# A helical minibinder against a Paenibacillus MarR regulator

The starting design, an 81-residue minibinder, laid two helices against a MarR family winged helix-turn-helix transcriptional regulator from Paenibacillus.

Target: MEKEFRPYNITRSQWIAMYYIYTHKSMTQRELAEELSIKEPSVVRLLQKLEAEGYLLRSIDDTDKRMKQIQLSDLGTQVCLKLLPIAEKFKQDTIAGISQDDLHTFESVLQRMVDNTRK

Starting binder: PPRRRRREEDDEDEALEEFYENMMDIVFAVVMELIEENKKEANADGGGGAAAAEASSKRLRRALFKFDDIFEEFFEEFRAQ

The two are predicted to dock like this:
Amino acid sequence: MEKEFRPYNITRSQWIAMYYIYTHKSMTQRELAEELSIKEPSVVRLLQKLEAEGYLLRSIDDTDKRMKQIQLSDLGTQVCLKLLPIAEKFKQDTIAGISQDDLHTFESVLQRMVDNTRK
Amino acid sequence: PPRRRRREEDDEDEALEEFYENMMDIVFAVVMELIEENKKEANADGGGGAAAAEASSKRLRRALFKFDDIFEEFFEEFRAQ
């Protein structure tokens, strides 16, 4: 997947953010931070990069920039729609031949690793 | 800090970075499949497990972003060398 994102100059995290904005049609910066469970400064950096590539539109509001509605531009929407089937194919290829039991074991181990990093 | 060692160390650093990026792509794929599976199970159960499935999906998304953050910090350290 990283190689598929490269022509569009986006990272994995930026792709996830684009997908969430696409499915919600429009959302605020704070709403996106809550949905992704990351801190607002990290969301600001993601959005600045996406805007620089021409993938975002913002409503103009001088009172509070954090409350501005954001949505994908036509270009950002086209990129998102092009990457969706590619991401699905990569997922299917990656898990091919792996049982559901093994995937659930992988999930269990992954969550334990995450829990260990919180100490 | 000798930058003269770029020939072999640049190749090893590039290979290591590609390995971690591939691992993160694999984690991404598995996490997205498990989230989709949660969605299917919630629908099949007539919504009886929908809250638990969404909670599991949020936990999986948090794990994905957490690992992405960790790997990005690790690679920044490599690039600074």

The binder's first helix set Phe28 against target Arg12, Trp15 and Ile16, and Ala29, Val30 and Leu34 along the stretch from target Phe90 to Glu107. Its second helix reached target Tyr20, Leu36 and Leu110. Binder Glu21, Asp25 and Asp68 formed salt bridges with target Arg12.

All structures here were modeled, and every verdict on binding was computed rather than measured. Each round altered the incumbent, the best design so far, and was judged against it.

## Phe28Tyr

Phe28Tyr was predicted to strengthen binding. The ring kept its packing on target Arg12, Trp15 and Ile16, added Met1, and gained a hydrogen bond to Trp15. Tyrosine probably suited the site by supplying a polar partner without sacrificing aromatic surface. The swap was kept.

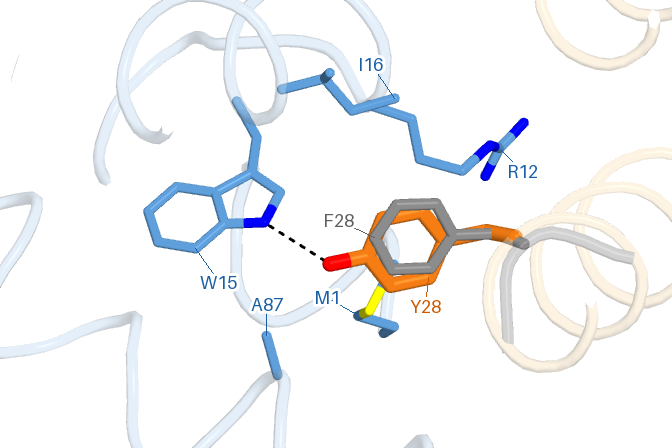
Phe28Tyr beside target Met1, Arg12, Trp15 and Ile16, with the old side chain gray, the new one orange and target residues blue. Throughout, dashed lines are the polar contacts of just the one model drawn; the text follows the consensus of the predictions, so the two can differ.

## Met32Pro

Met32Pro was predicted to be severely damaging and was discarded. Methionine had only grazed target Lys91, yet proline left no credible bound arrangement. Proline lacks the amide hydrogen needed for helical hydrogen bonding, so it likely distorted the first helix.

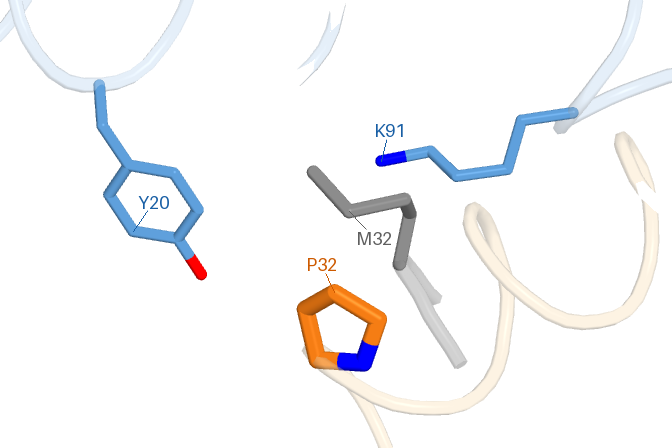
Met32Pro with target Tyr20 and Lys91.

## Arg61Met

Arg61Met was predicted to stabilize the complex. Arginine had hydrogen-bonded to target Tyr20 and the Glu35 backbone. Methionine surrendered those bonds and the packing on Glu35, but stayed against Tyr20 and Leu36 and reached Ile16. This largely nonpolar patch apparently preferred a flexible hydrocarbon-rich chain to a charge. Met61 joined the incumbent.

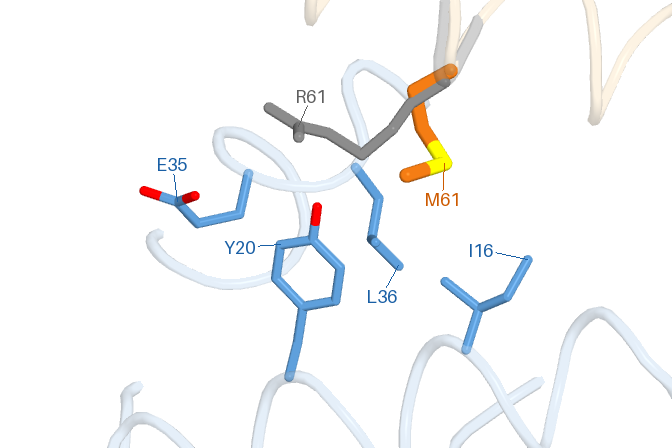
Arg61Met among target Ile16, Tyr20, Glu35 and Leu36.

## Ala29Asp

Ala29Asp was predicted to weaken binding. Aspartate gained a hydrogen bond to target Thr94 but lost alanine's contact with Phe90, while binder Asp25 and Tyr28 lost packing nearby. A carboxylate may have been too bulky and too costly to strip of water here. Alanine stayed.

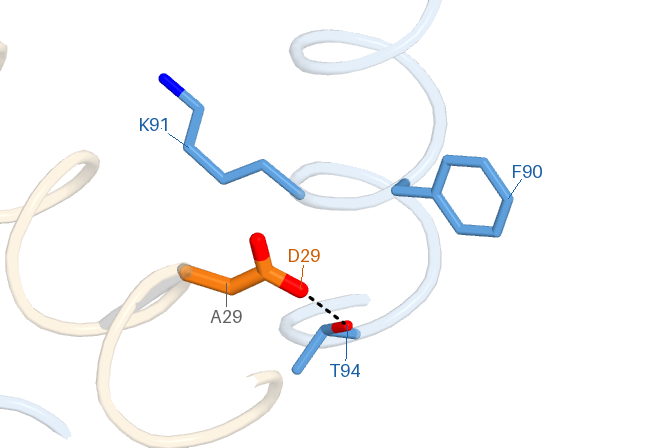
Ala29Asp near target Phe90, Lys91 and Thr94.

## Glu21Ser, Ala29His and Met32Tyr

Together, Glu21Ser, Ala29His and Met32Tyr were predicted to destabilize the complex greatly and were rejected. No reliable binding geometry emerged. The set removed a salt bridge to target Arg12 and put rings where smaller chains had met target Phe90 and Tyr19. Crowding was plausible, but no single swap could be blamed.

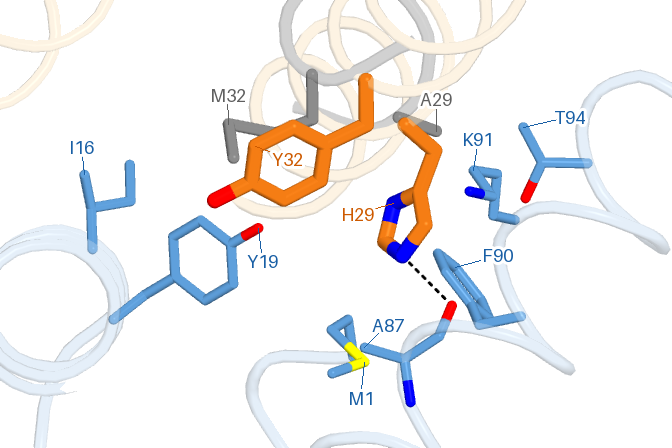
Ala29His and Met32Tyr with target Tyr19, Phe90, Lys91 and Thr94.

## Glu33Ser

Glu33Ser was predicted to be tolerated, with no clear gain. Serine still packed on target Lys91 and Ile95 but could not form the salt bridge to Lys91, suggesting that this ion pair contributed little. The incumbent stood.

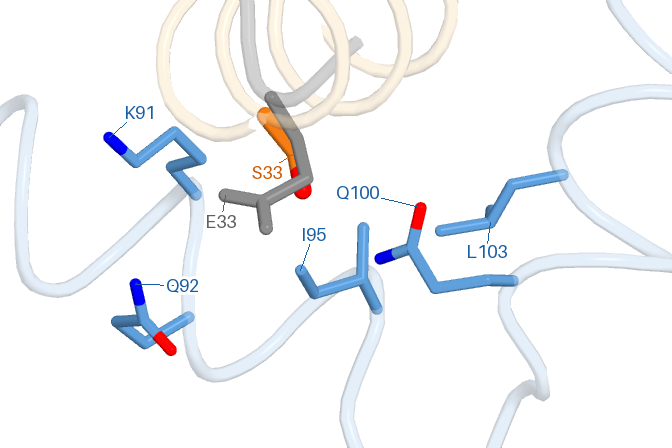
Glu33Ser beside target Lys91 and Ile95.

## Glu21Asp

Glu21Asp left predicted binding essentially unchanged and was not adopted. The shorter acid lost packing on target Glu2 but preserved the salt bridge and backbone hydrogen bond with Arg12, so chain length seemed unimportant.

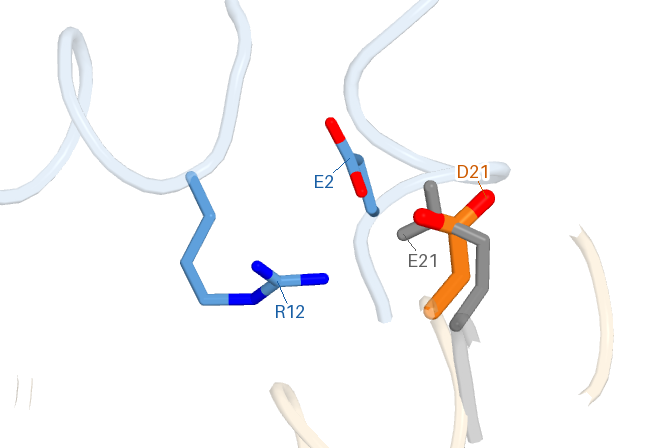
Glu21Asp with target Glu2 and Arg12.

## Met24Gly and Asn38Tyr

The pairing of Met24Gly and Asn38Tyr was predicted to be neutral. Glycine traded packing on target Arg12 for a backbone hydrogen bond, and binder Glu21 switched its salt bridge from target Arg12 to Arg6. Where asparagine had made no steady contact, tyrosine packed on and hydrogen-bonded to target His104 and Glu107. Gains and losses may have canceled, and neither swap was retained.

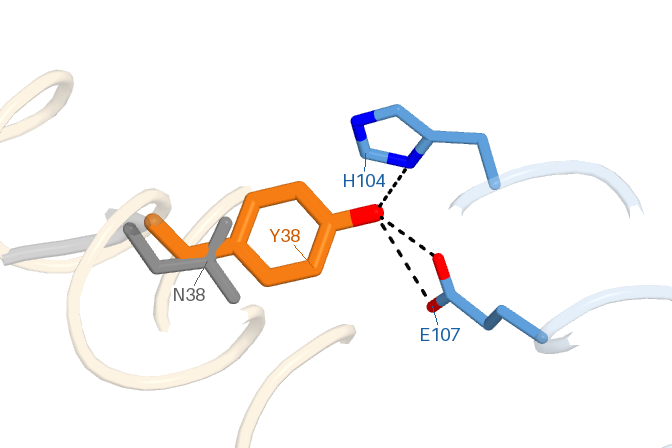
Asn38Tyr with target His104 and Glu107.

## Glu37Ile and Ile70Met

Glu37Ile with Ile70Met made no appreciable difference to predicted binding. Ile37 packed on target Gln100, which glutamate had only brushed, while Met70 lost faint contacts with target Val114 and Thr117. Both positions appeared peripheral, and the pair was set aside.

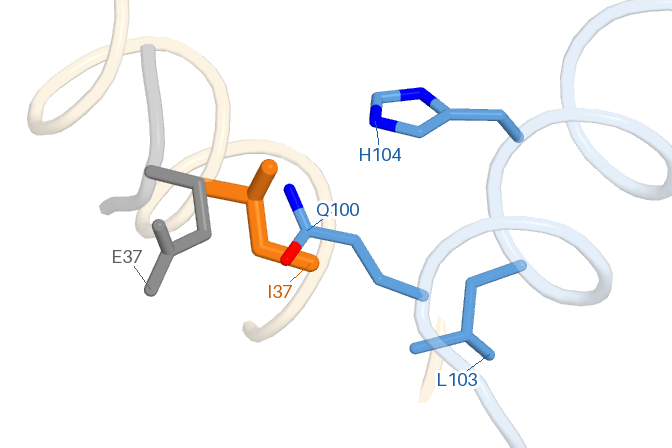
Glu37Ile near target Gln100, Leu103 and His104.

## Ala29Ser, Leu34Phe and Glu37Val

Ala29Ser, Leu34Phe and Glu37Val were jointly predicted to be damaging and were dropped. Phe34 merely matched leucine's contacts with target Leu103, His104 and Glu107, and Val37 had no steady partner. Ser29, like aspartate earlier, lost target Phe90. That hinted at a dislike of polar groups at position 29, although the accompanying swaps left the cause uncertain.

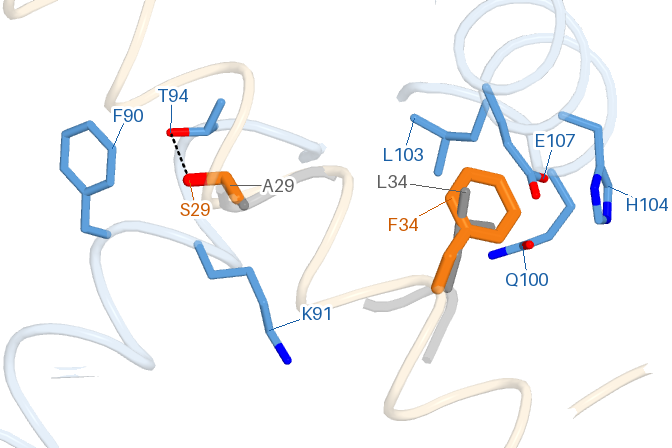
Ala29Ser and Leu34Phe with target Phe90, Lys91, Thr94, Leu103, His104 and Glu107.

## Ala63Leu and Phe71Leu

Combining Ala63Leu and Phe71Leu was predicted to be advantageous, and both were carried forward. Alanine had scarcely reached target Gln111, whereas Leu63 packed on Leu110, Gln111 and Val114. Binder Phe67 also regained Val114. Position 71 had no steady contact before or after. Fuller nonpolar packing was a likely explanation, though neither swap was tried alone.

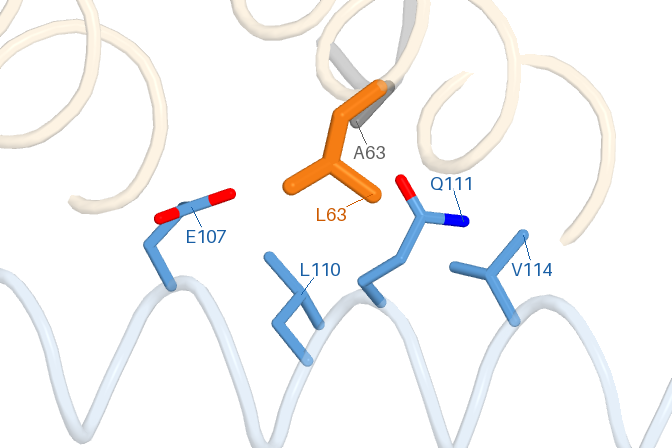
Ala63Leu against target Glu107, Leu110, Gln111 and Val114.

## Glu36Asp, Leu63Tyr and Phe65Tyr

The combination of Glu36Asp, Leu63Tyr and Phe65Tyr was predicted to weaken binding sharply. Asp36 retained the salt bridge to target Lys91, and Tyr65 added target Ser13 and Leu36 to its contact with Ile38. Tyr63 hydrogen-bonded to target Gln111 but lost Val114, and binder Val27 lost target Leu110. Poorer nonpolar fit may have contributed, but the contacts did not fully explain so large a fall. The incumbent remained.

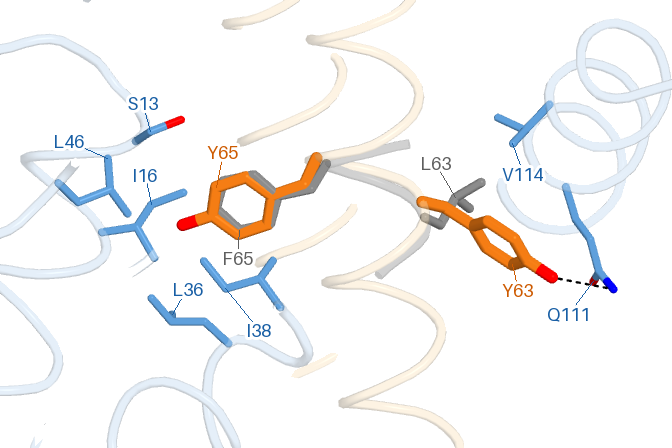
Leu63Tyr and Phe65Tyr with target Ser13, Leu36, Ile38, Gln111 and Val114.

## Asp25Met, Glu37His and Leu63Ile

Asp25Met, Glu37His and Leu63Ile together were predicted to be strongly destabilizing, and none was kept. Met25 could not sustain the salt bridge to target Arg12, and binder Glu21 lost its backbone hydrogen bond there, although binder Asp68 gained a bridge. His37 still packed on target Gln100. Ile63, like tyrosine, missed target Val114. Either the disturbed Arg12 network or the lost packing could have been responsible.

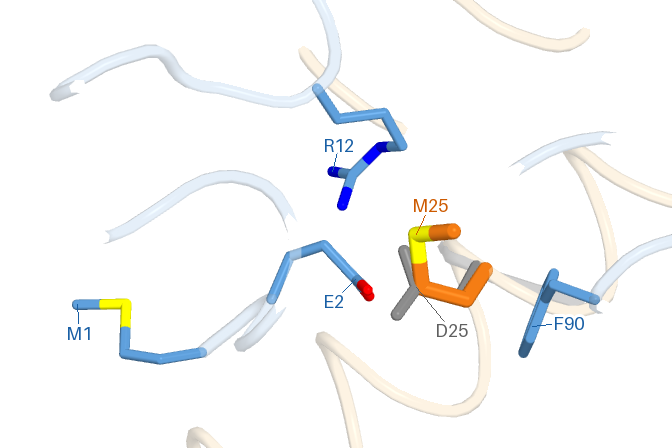
Asp25Met among target Met1, Glu2, Arg12 and Phe90.

## Glu21Asp and Lys66Glu

Glu21Asp with Lys66Glu was predicted to be tolerated without benefit, so the incumbent was unchanged. Asp21 again held target Arg12, while lying near the like-charged Glu2. Glu66 kept its packing on target Val114 and replaced repulsion from Arg118 with a salt bridge. That pairing evidently added little, perhaps because water screened it.

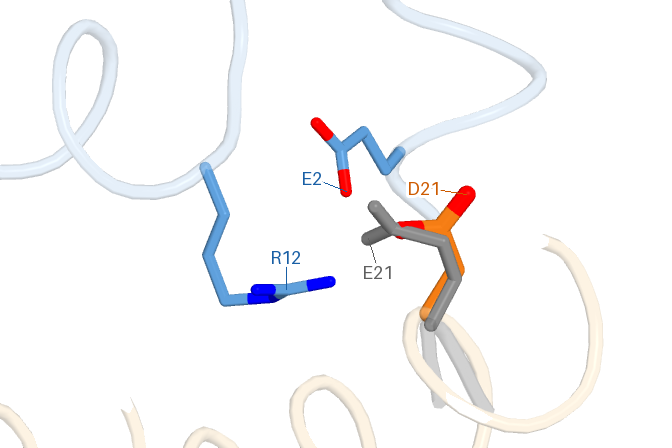
Glu21Asp near target Glu2 and Arg12.

## Val27Ala, Asn38Tyr and Glu54Arg

As a set, Val27Ala, Asn38Tyr and Glu54Arg were predicted to strengthen binding and were adopted. Ala27 gave up target Leu110, Tyr38 packed on target His104, and Arg54 turned a like-charge encounter with target Glu35 into a salt bridge. Binder Ile70 and Glu73 also engaged target Arg118. Charge matching and added packing could both have helped, but the credit could not be divided.

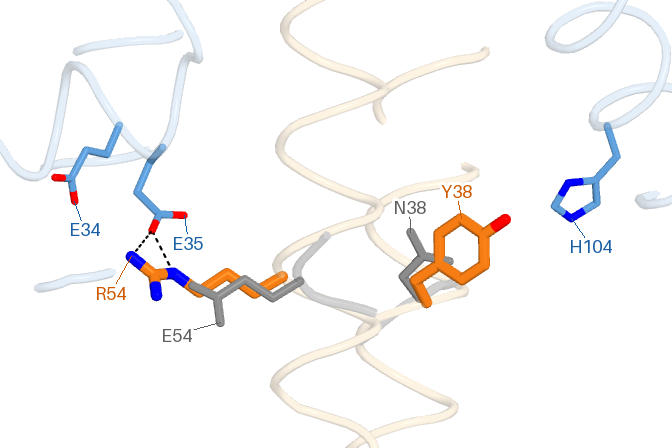
Glu54Arg and Asn38Tyr with target Glu34, Glu35 and His104.

## Glu8Ala

Glu8Ala was predicted to have no clear effect and was not kept. Neither side chain made steady contact with the target. The distant bridge from binder Glu73 to target Arg118 disappeared at no apparent cost.

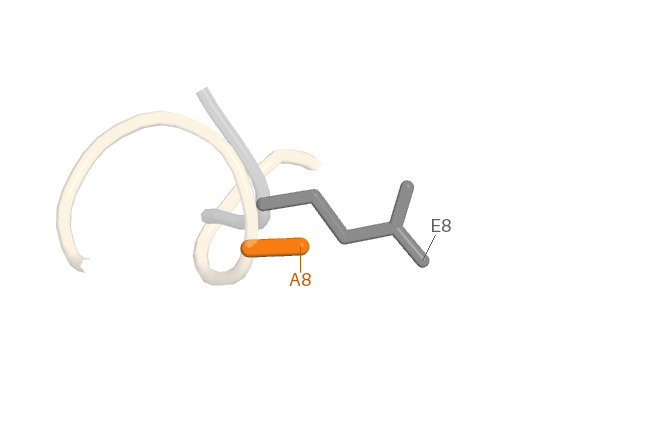
Glu8Ala, with no target residue close enough to be drawn.

## The resulting design

The best design carried Val27Ala, Phe28Tyr, Asn38Tyr, Glu54Arg, Arg61Met, Ala63Leu and Phe71Leu. It was predicted to bind far better than the starting design, with a confidently modeled interface.

Final binder: PPRRRRREEDDEDEALEEFYENMMDIAYAVVMELIEEYKKEANADGGGGAAAARASSKRLMRLLFKFDDILEEFFEEFRAQ

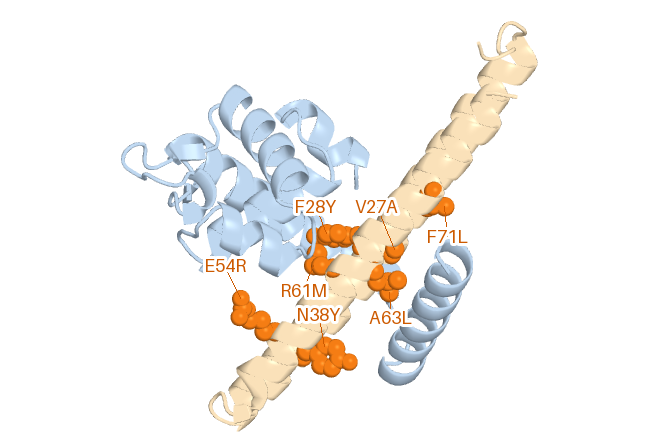
The final complex, with the target pale blue, the binder pale orange and side chains that differ from the start as orange spheres.

## What the predictions favored

The clearest preferences were for an aromatic with a hydroxyl at binder position 28, beside target Trp15, and a flexible nonpolar chain at 61, against target Ile16, Tyr20 and Leu36. Alanine was preferred at 29, while binder Val30 and Leu34 covered target Leu103. Evidence from combined swaps also favored leucine at 63, reaching target Leu110 and Val114, acids at 21 and 25 around target Arg12, a positive charge at 54 facing target Glu35, and tyrosine at 38 on target His104.

The predictions argued against proline within the first helix and aspartate at 29. Less certainly, they disfavored other polar or bulky groups at 29 and replacements at 63 that lost target Val114. Salt bridges from binder positions 33 and 66 seemed to matter little, and an added hydrogen bond looked most useful when the surrounding packing survived.